# Designing a minibinder for a RusA endodeoxyribonuclease

The target is a RusA family crossover junction endodeoxyribonuclease from Corynebacterium.

Target sequence: MIQFEVNGIPARQGSKNLIRRGGKTWMVENDKNLPAWRDAIKRAAPALEAPLNIPLTVSAEIRLASPKKPQFEAPATRNAGDLDKYARAIGDALEQAGVIRDDSRICQWHLMKRFAKEGEQLGALITIEPH

Starting binder: MSEMERAARELFLLIGQNPLEKEYEGYRKIYEFYKAIINGEDYSKVPYFESVEEMLKDLKELLEKVKERVKREKQ

The predicted pose of the binder on its target:
């Protein structure tokens, strides 16, 4: 397996807003931090000579910012975002970084999101292993 | 990092970048047994090998086989 730490503000992918300009409508990502998050993943990811091109399992432990008065002990509100949207951002970034050939190689996800502990950096611990 | 962990990581990266079509199932058995070891799990529930030593021997042999294949393909 390979494992690496990503520091940054985790972002969601696949949540779209409708934007209307000049009489045309577009779908754009609503998480403004997505470009910076993808960049953080790409910088932290290992450099490979060729992308991994076998069935893979990807695991991610996602560390999110806690509000001062959280409704739950876990990031389970609407604003915390959907876990599958975080997975999409990670999968695309791994593909863009040349770590995996295609995110379709991911046959299994092991995901969790939690609040970062006191003094802990936001980000994710990412593990990639054969499926 | 132990010798076993280094070998397992090297084999994963090498096979992942240079897929083995017909030998992949044998590789999966090595990895499942290895994963049980590193997780401190009861590897008797993953009965592909009789011992850690048997698995490690097969892991190293496959690693050398894949290294040789990749070297020949680059020539």

All structures and binding outcomes here are computed predictions, and none has been tested by experiment.

## Step 1: Y31→K

Problem: What does Y31→K, in the binder's second helix, do to the starting design, our first reference?

Solution: The variant is far less likely to bind, by the model. Y31 lies against target E129 and P130 and hydrogen-bonds to E129; with lysine, no reliable placement emerges. A positive charge might seem to suit glutamate, but a flexible chain probably cannot replace the ring's flat surface.

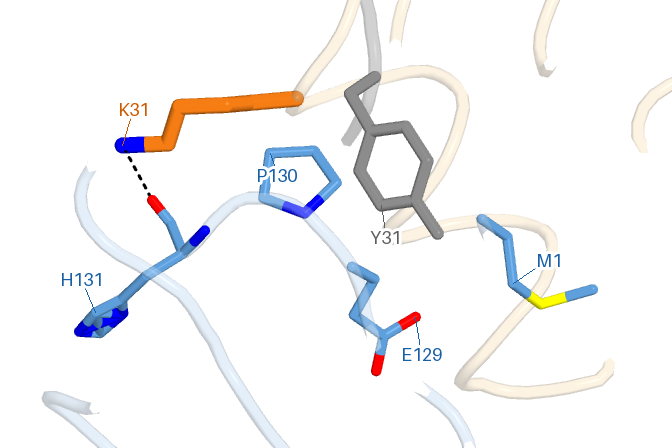
Binder Y31→K near target E129 and P130, with the old side chain gray, the new one orange and target residues blue. Only one of the repeated predictions is pictured each time, with dashes for its possible hydrogen bonds; only those that persist from model to model count as bonds in the text.

## Step 2: A7→L

Problem: Does the larger side chain of A7→L, in the first helix, make a difference?

Solution: Predicted binding is essentially unchanged. Neither residue keeps in contact with the target, and a new contact between binder I38 and target M1 brings no evident benefit. The reference stays.

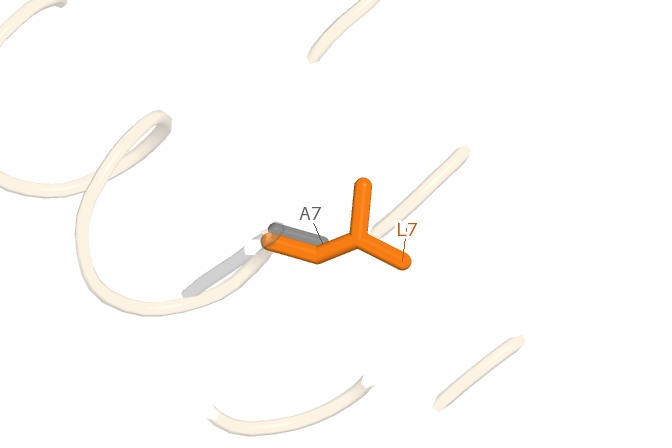
Binder A7→L, with no target residue close enough to draw.

## Step 3: G26→H

Problem: How does G26→H, within the second helix, fare?

Solution: It gives a better predicted binder and becomes the reference. Neither residue steadily touches the target. Elsewhere, binder I38 meets target M1, while binder P19 loses target I54. These shifts do not explain the gain, though replacing flexible glycine may steady the helix.

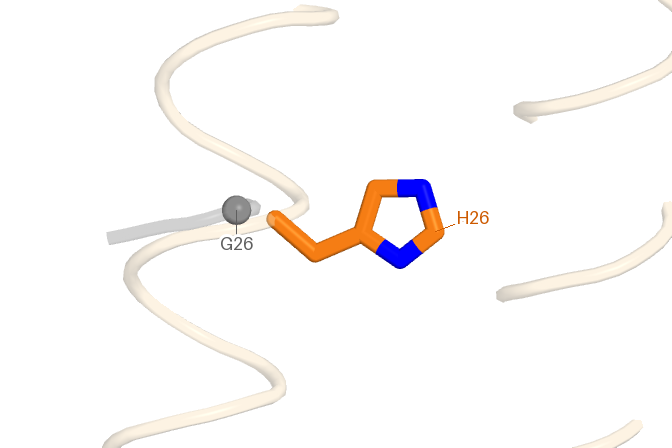
Binder G26→H, with no target residue in drawing range.

## Step 4: R9→L + I37→V

Problem: What follows from R9→L + I37→V, one swap in each of the first two helices?

Solution: The modelled interface improves, and both swaps are carried forward. R9 rests against target I2, whereas L9 only grazes M1 and I2. Binder position 37 makes no lasting contact either way, and binder I38 loses target M1. Leucine may suit these nonpolar neighbours better than charged arginine, but neither swap is tested alone.

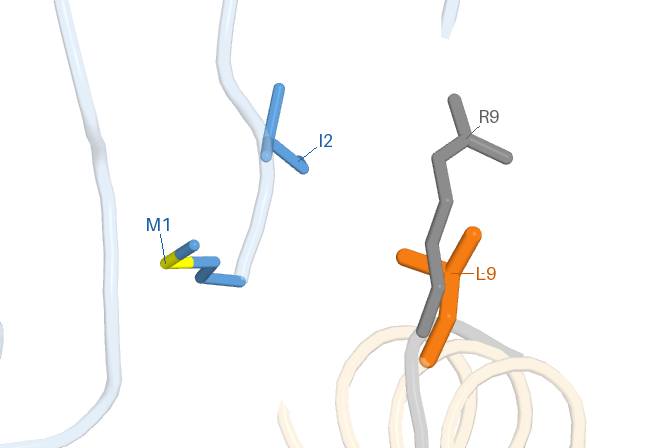
Binder R9→L beside target M1 and I2.

## Step 5: I15→W + Y24→W + Y27→W

Problem: What happens when I15→W + Y24→W + Y27→W puts tryptophans into the first two helices?

Solution: The result is a much poorer predicted binder, with no dependable pose. In the reference, I15 brushes target I54 and Y27 leans on P130, while Y24 covers I54 and P55 and hydrogen-bonds to the H131 backbone. The larger rings may crowd this patch, though no single swap can be blamed.

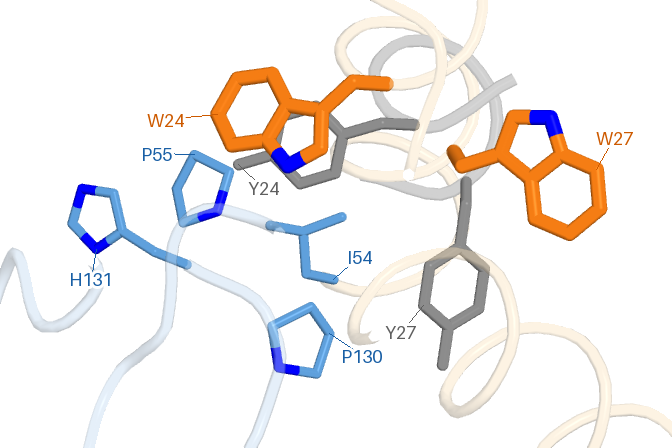
Binder Y24→W and Y27→W laid onto the earlier design's pose, near target I54, P55, P130 and H131.

## Step 6: A7→L + A8→N + Y24→F

Problem: How does A7→L + A8→N + Y24→F, again spanning the first two helices, compare with the reference?

Solution: This design is more likely to bind, by the model, and is the new reference. F24 gives up tyrosine's hydrogen bond to target H131 but keeps I54 and P55 and adds P130. N8 lightly touches target M1, and L7 stays clear. Binder Q17 and K74 lose their hydrogen bond and salt bridge, respectively, to target E49.

A nonpolar ring among isoleucine and prolines is a plausible source of the gain, especially as A7→L was neutral earlier, but the swaps share the credit.

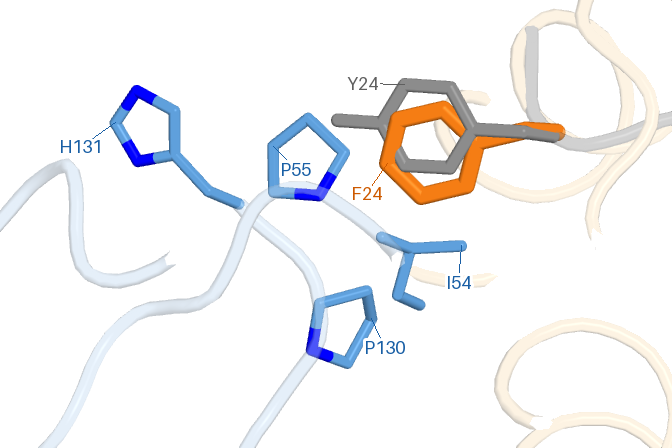
Binder Y24→F among target I54, P55, P130 and H131.

## Step 7: F12→Y + R28→L + Y31→F

Problem: What comes of F12→Y + R28→L + Y31→F, which adds a hydroxyl in the first helix and removes a charge and a hydroxyl in the second?

Solution: The modelled interface deteriorates, so the reference stands. F12 nestles among target M1, I2, L52, I54, L56, I128, E129 and P130. Y12 gains a hydrogen bond to the I128 backbone but loses L56. L28 and F31 add contacts with target P130 and M1, respectively, yet forfeit hydrogen bonds to H131 and E129. Those lost bonds, or a hydroxyl in a largely nonpolar pocket, could account for the decline.

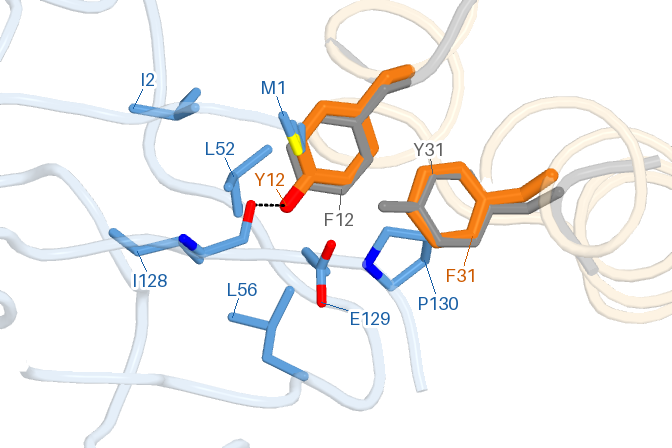
Binder F12→Y and Y31→F, with target residues including M1, L56, I128, E129 and P130.

## Step 8: K35→R

Problem: Does K35→R, exchanging one positive residue for another in the second helix, matter?

Solution: The variant is about as likely to bind, by the model. Both residues form a salt bridge with target E129, so either seems to supply the needed charge. The reference keeps lysine.

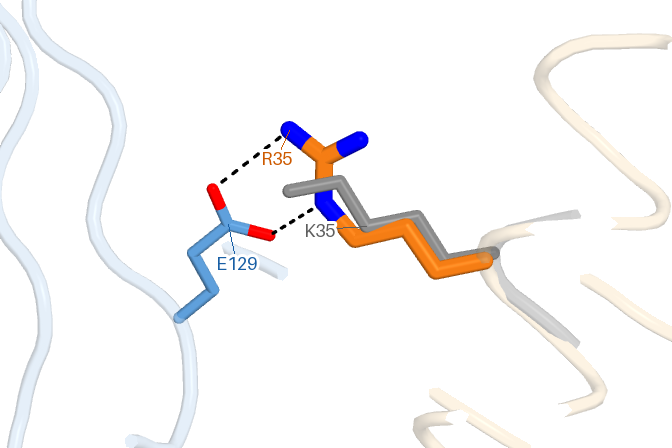
Binder K35→R beside target E129.

## Step 9: G16→V

Problem: What is the effect of G16→V, late in the first helix?

Solution: The design becomes a far poorer predicted binder and has no trustworthy placement. G16 forms a backbone-to-backbone hydrogen bond with N53, in a target loop. Glycine's lack of a side chain probably allows this close approach, which branched valine would obstruct.

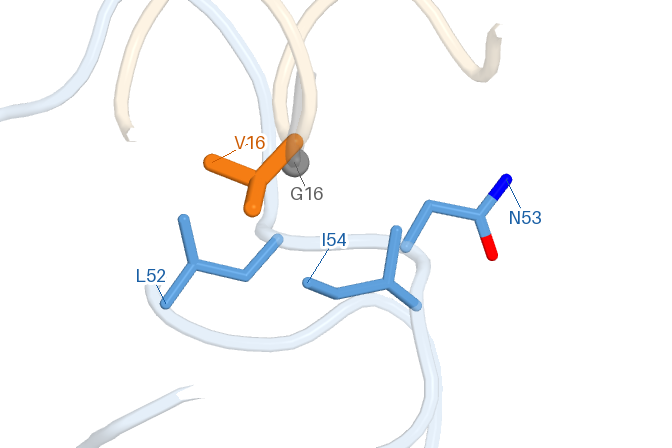
Binder G16→V next to target L52, N53 and I54.

## Step 10: L13→V

Problem: How does the shorter side chain of L13→V, in the first helix, perform?

Solution: The modelled interface is no better or worse. L13 sits against target I2, while V13 makes only glancing contact with I2, L48 and L52. The position appears to tolerate a smaller nonpolar residue, but the reference retains leucine.

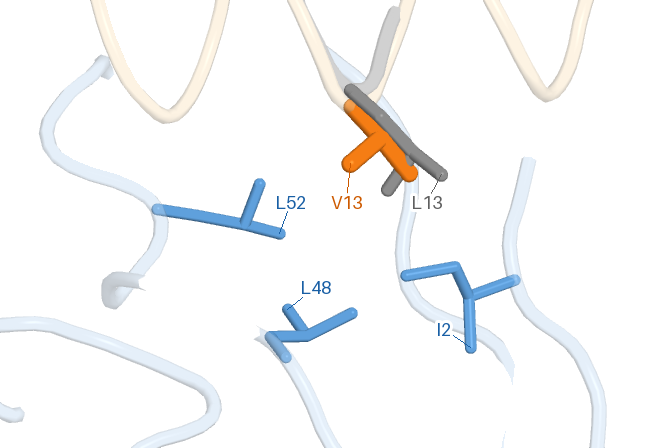
Binder L13→V near target I2, L48 and L52.

## Step 11: F24→E

Problem: What does F24→E, bringing a negative charge to the second helix, do?

Solution: The modelled interface deteriorates sharply. E24 keeps target I54 but loses P55 and P130. Binder R28 also stops resting against target H131, although binder P19 regains I54. A charged carboxylate is probably a poor substitute for a ring on this nonpolar surface.

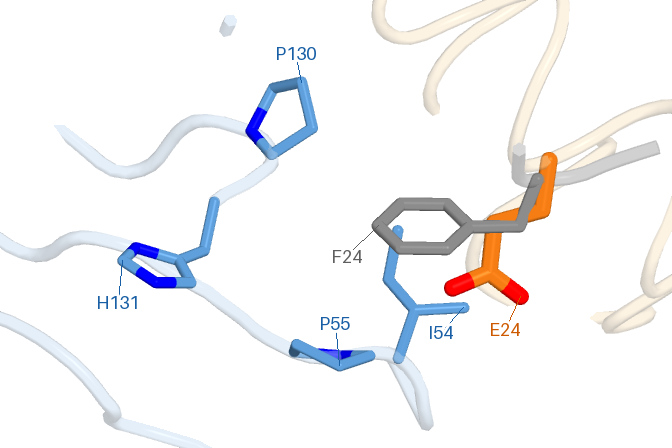
Binder F24→E with target I54, P55, P130 and H131.

## Step 12: I15→F + G16→E + F24→T

Problem: What results from I15→F + G16→E + F24→T, across the first two helices?

Solution: Binding is far less likely, by the model, which cannot place the variant with confidence. The swaps enlarge a residue skimming target I54, add a side chain where the backbone meets N53, and remove the ring over I54, P55 and P130. Steps 9 and 11 make the last two swaps suspect, without separating their effects.

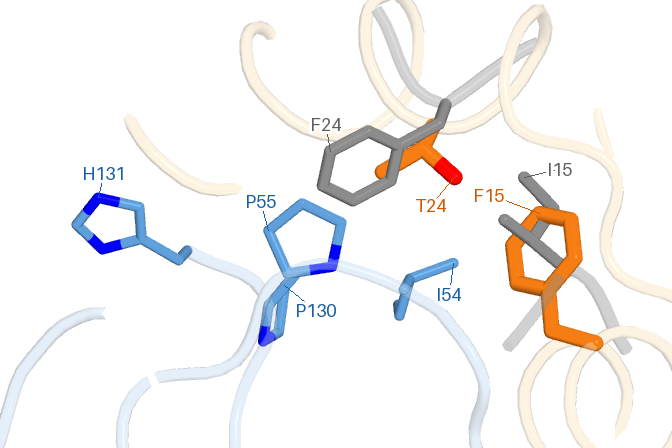
Binder F24→T and I15→F laid onto the earlier design's pose, near target I54, P55, P130 and H131.

## Step 13: Y31→H

Problem: How does Y31→H, a smaller ring in the second helix, compare?

Solution: It is an equally good predicted binder, near enough, and the reference stays. H31 preserves the hydrogen bond to target E129 and the contacts with E129 and P130. Binder K35 and I38 also settle against target E129 and M1, respectively. Set beside lysine in step 1, this suggests that the site favors a ring able to hydrogen-bond.

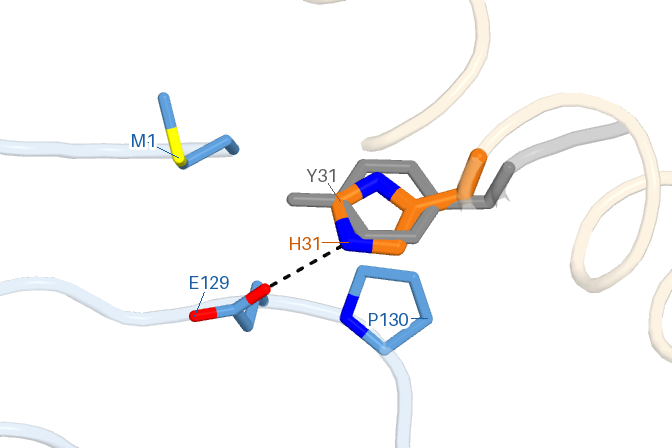
Binder Y31→H near target M1, E129 and P130.

## Step 14: F12→W + Q17→E + F24→L

Problem: Where does F12→W + Q17→E + F24→L, in the first two helices, leave the design?

Solution: It is a much poorer predicted binder, lacking a reliable pose. Tryptophan may overfill the pocket around F12, and leucine may cover less of the target's prolines than F24. Glutamate also lacks the amide with which Q17 can donate a hydrogen bond to the target A50 backbone. Any of these could contribute.

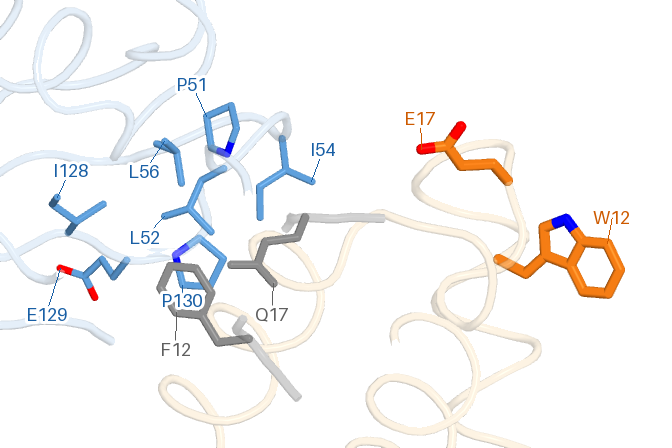
Binder F12→W and Q17→E laid onto the earlier design's pose, with target residues including P51, L52, I54, L56 and I128.

## Step 15: F12→L + R28→H

Problem: What happens with F12→L + R28→H, a smaller residue in each of the first two helices?

Solution: The modelled interface deteriorates greatly. L12 holds target M1, I2 and P130 but loses L52, I54, L56, I128 and E129. H28 keeps the hydrogen bond to the target H131 backbone without resting against that residue. Binder L13 loses target I2, while binder K35 adds close contact with E129. An underfilled pocket seems the likeliest cause, though F12→L is not isolated.

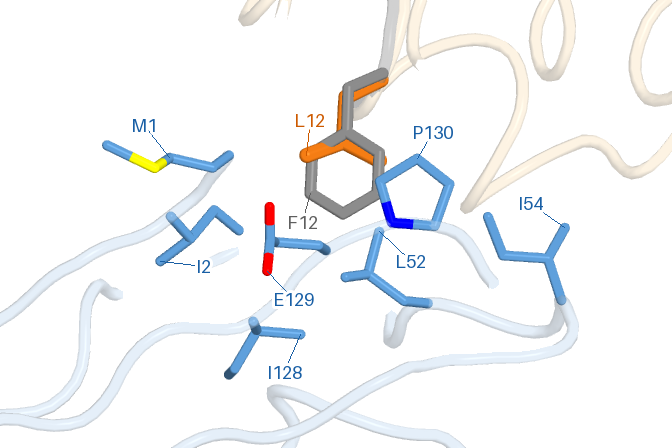
Binder F12→L among target M1, I2, L52, I54, I128, E129 and P130.

## Step 16: P19→Q + F24→V

Problem: How does P19→Q + F24→V, in the connecting loop and second helix, turn out?

Solution: The design is much less likely to bind, by the model, and its position is uncertain. In the reference, P19 touches target N53, and F24 spans I54, P55 and P130. Glutamine may loosen the loop and valine may cover too little, but their effects cannot be separated.

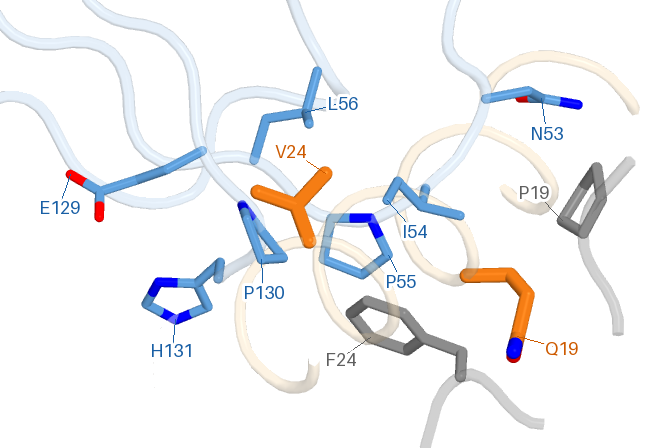
Binder P19→Q and F24→V laid onto the earlier design's pose, with target residues including N53, I54, P55 and P130.

## Step 17: N8→Q + P19→T

Problem: What does N8→Q + P19→T, in the first helix and the following loop, produce?

Solution: It yields a far poorer predicted binder with no convincing placement. N8 only grazes target M1, whereas P19 lies against N53. Both variants lacking this proline fare badly, hinting that its rigidity shapes the loop, although each carries another swap.

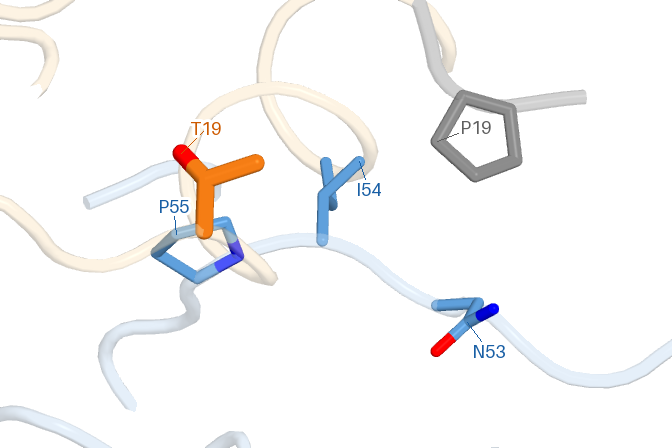
Binder P19→T laid onto the earlier design's pose, near target N53, I54 and P55.

## What this target wants

The best design is the reference from step 6, carrying A7→L + A8→N + R9→L + Y24→F + G26→H + I37→V. It is a far better predicted binder than the start, with a confidently modelled interface.

Final binder: MSEMERLNLELFLLIGQNPLEKEFEHYRKIYEFYKAVINGEDYSKVPYFESVEEMLKDLKELLEKVKERVKREKQ

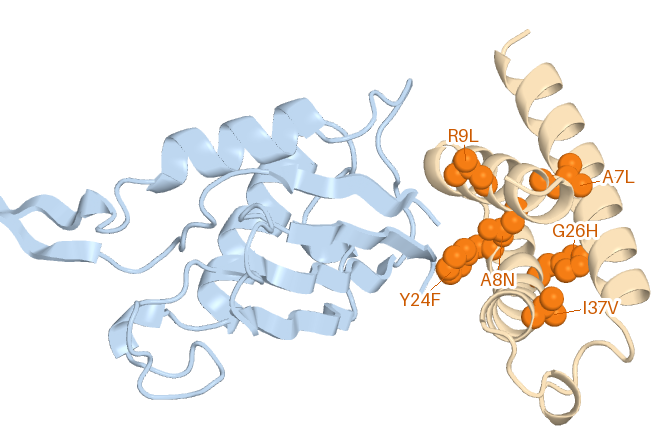
The final complex, with the target pale blue, the binder pale orange and side chains that differ from the start as orange spheres.

The predictions favor phenylalanine at binder position 12, filling the largely nonpolar pocket between the target's strands and loops, and at 24, covering target I54, P55 and P130. Binder Y27 adds contact with P130, and leucine or valine serves at 13, near target I2.

For polar contacts, they favor binder G16 against the target N53 backbone, supported by P19, with Q17 and R28 reaching the backbones of target A50 and H131. Target E129 pairs well with tyrosine or histidine at binder position 31 and lysine or arginine at 35.

The clearest swaps to avoid, by the model, are valine at 16, glutamate at 24 and lysine at 31. Resizing F12, replacing P19 and adding several tryptophans also look unfavorable, though that evidence comes only from combined swaps.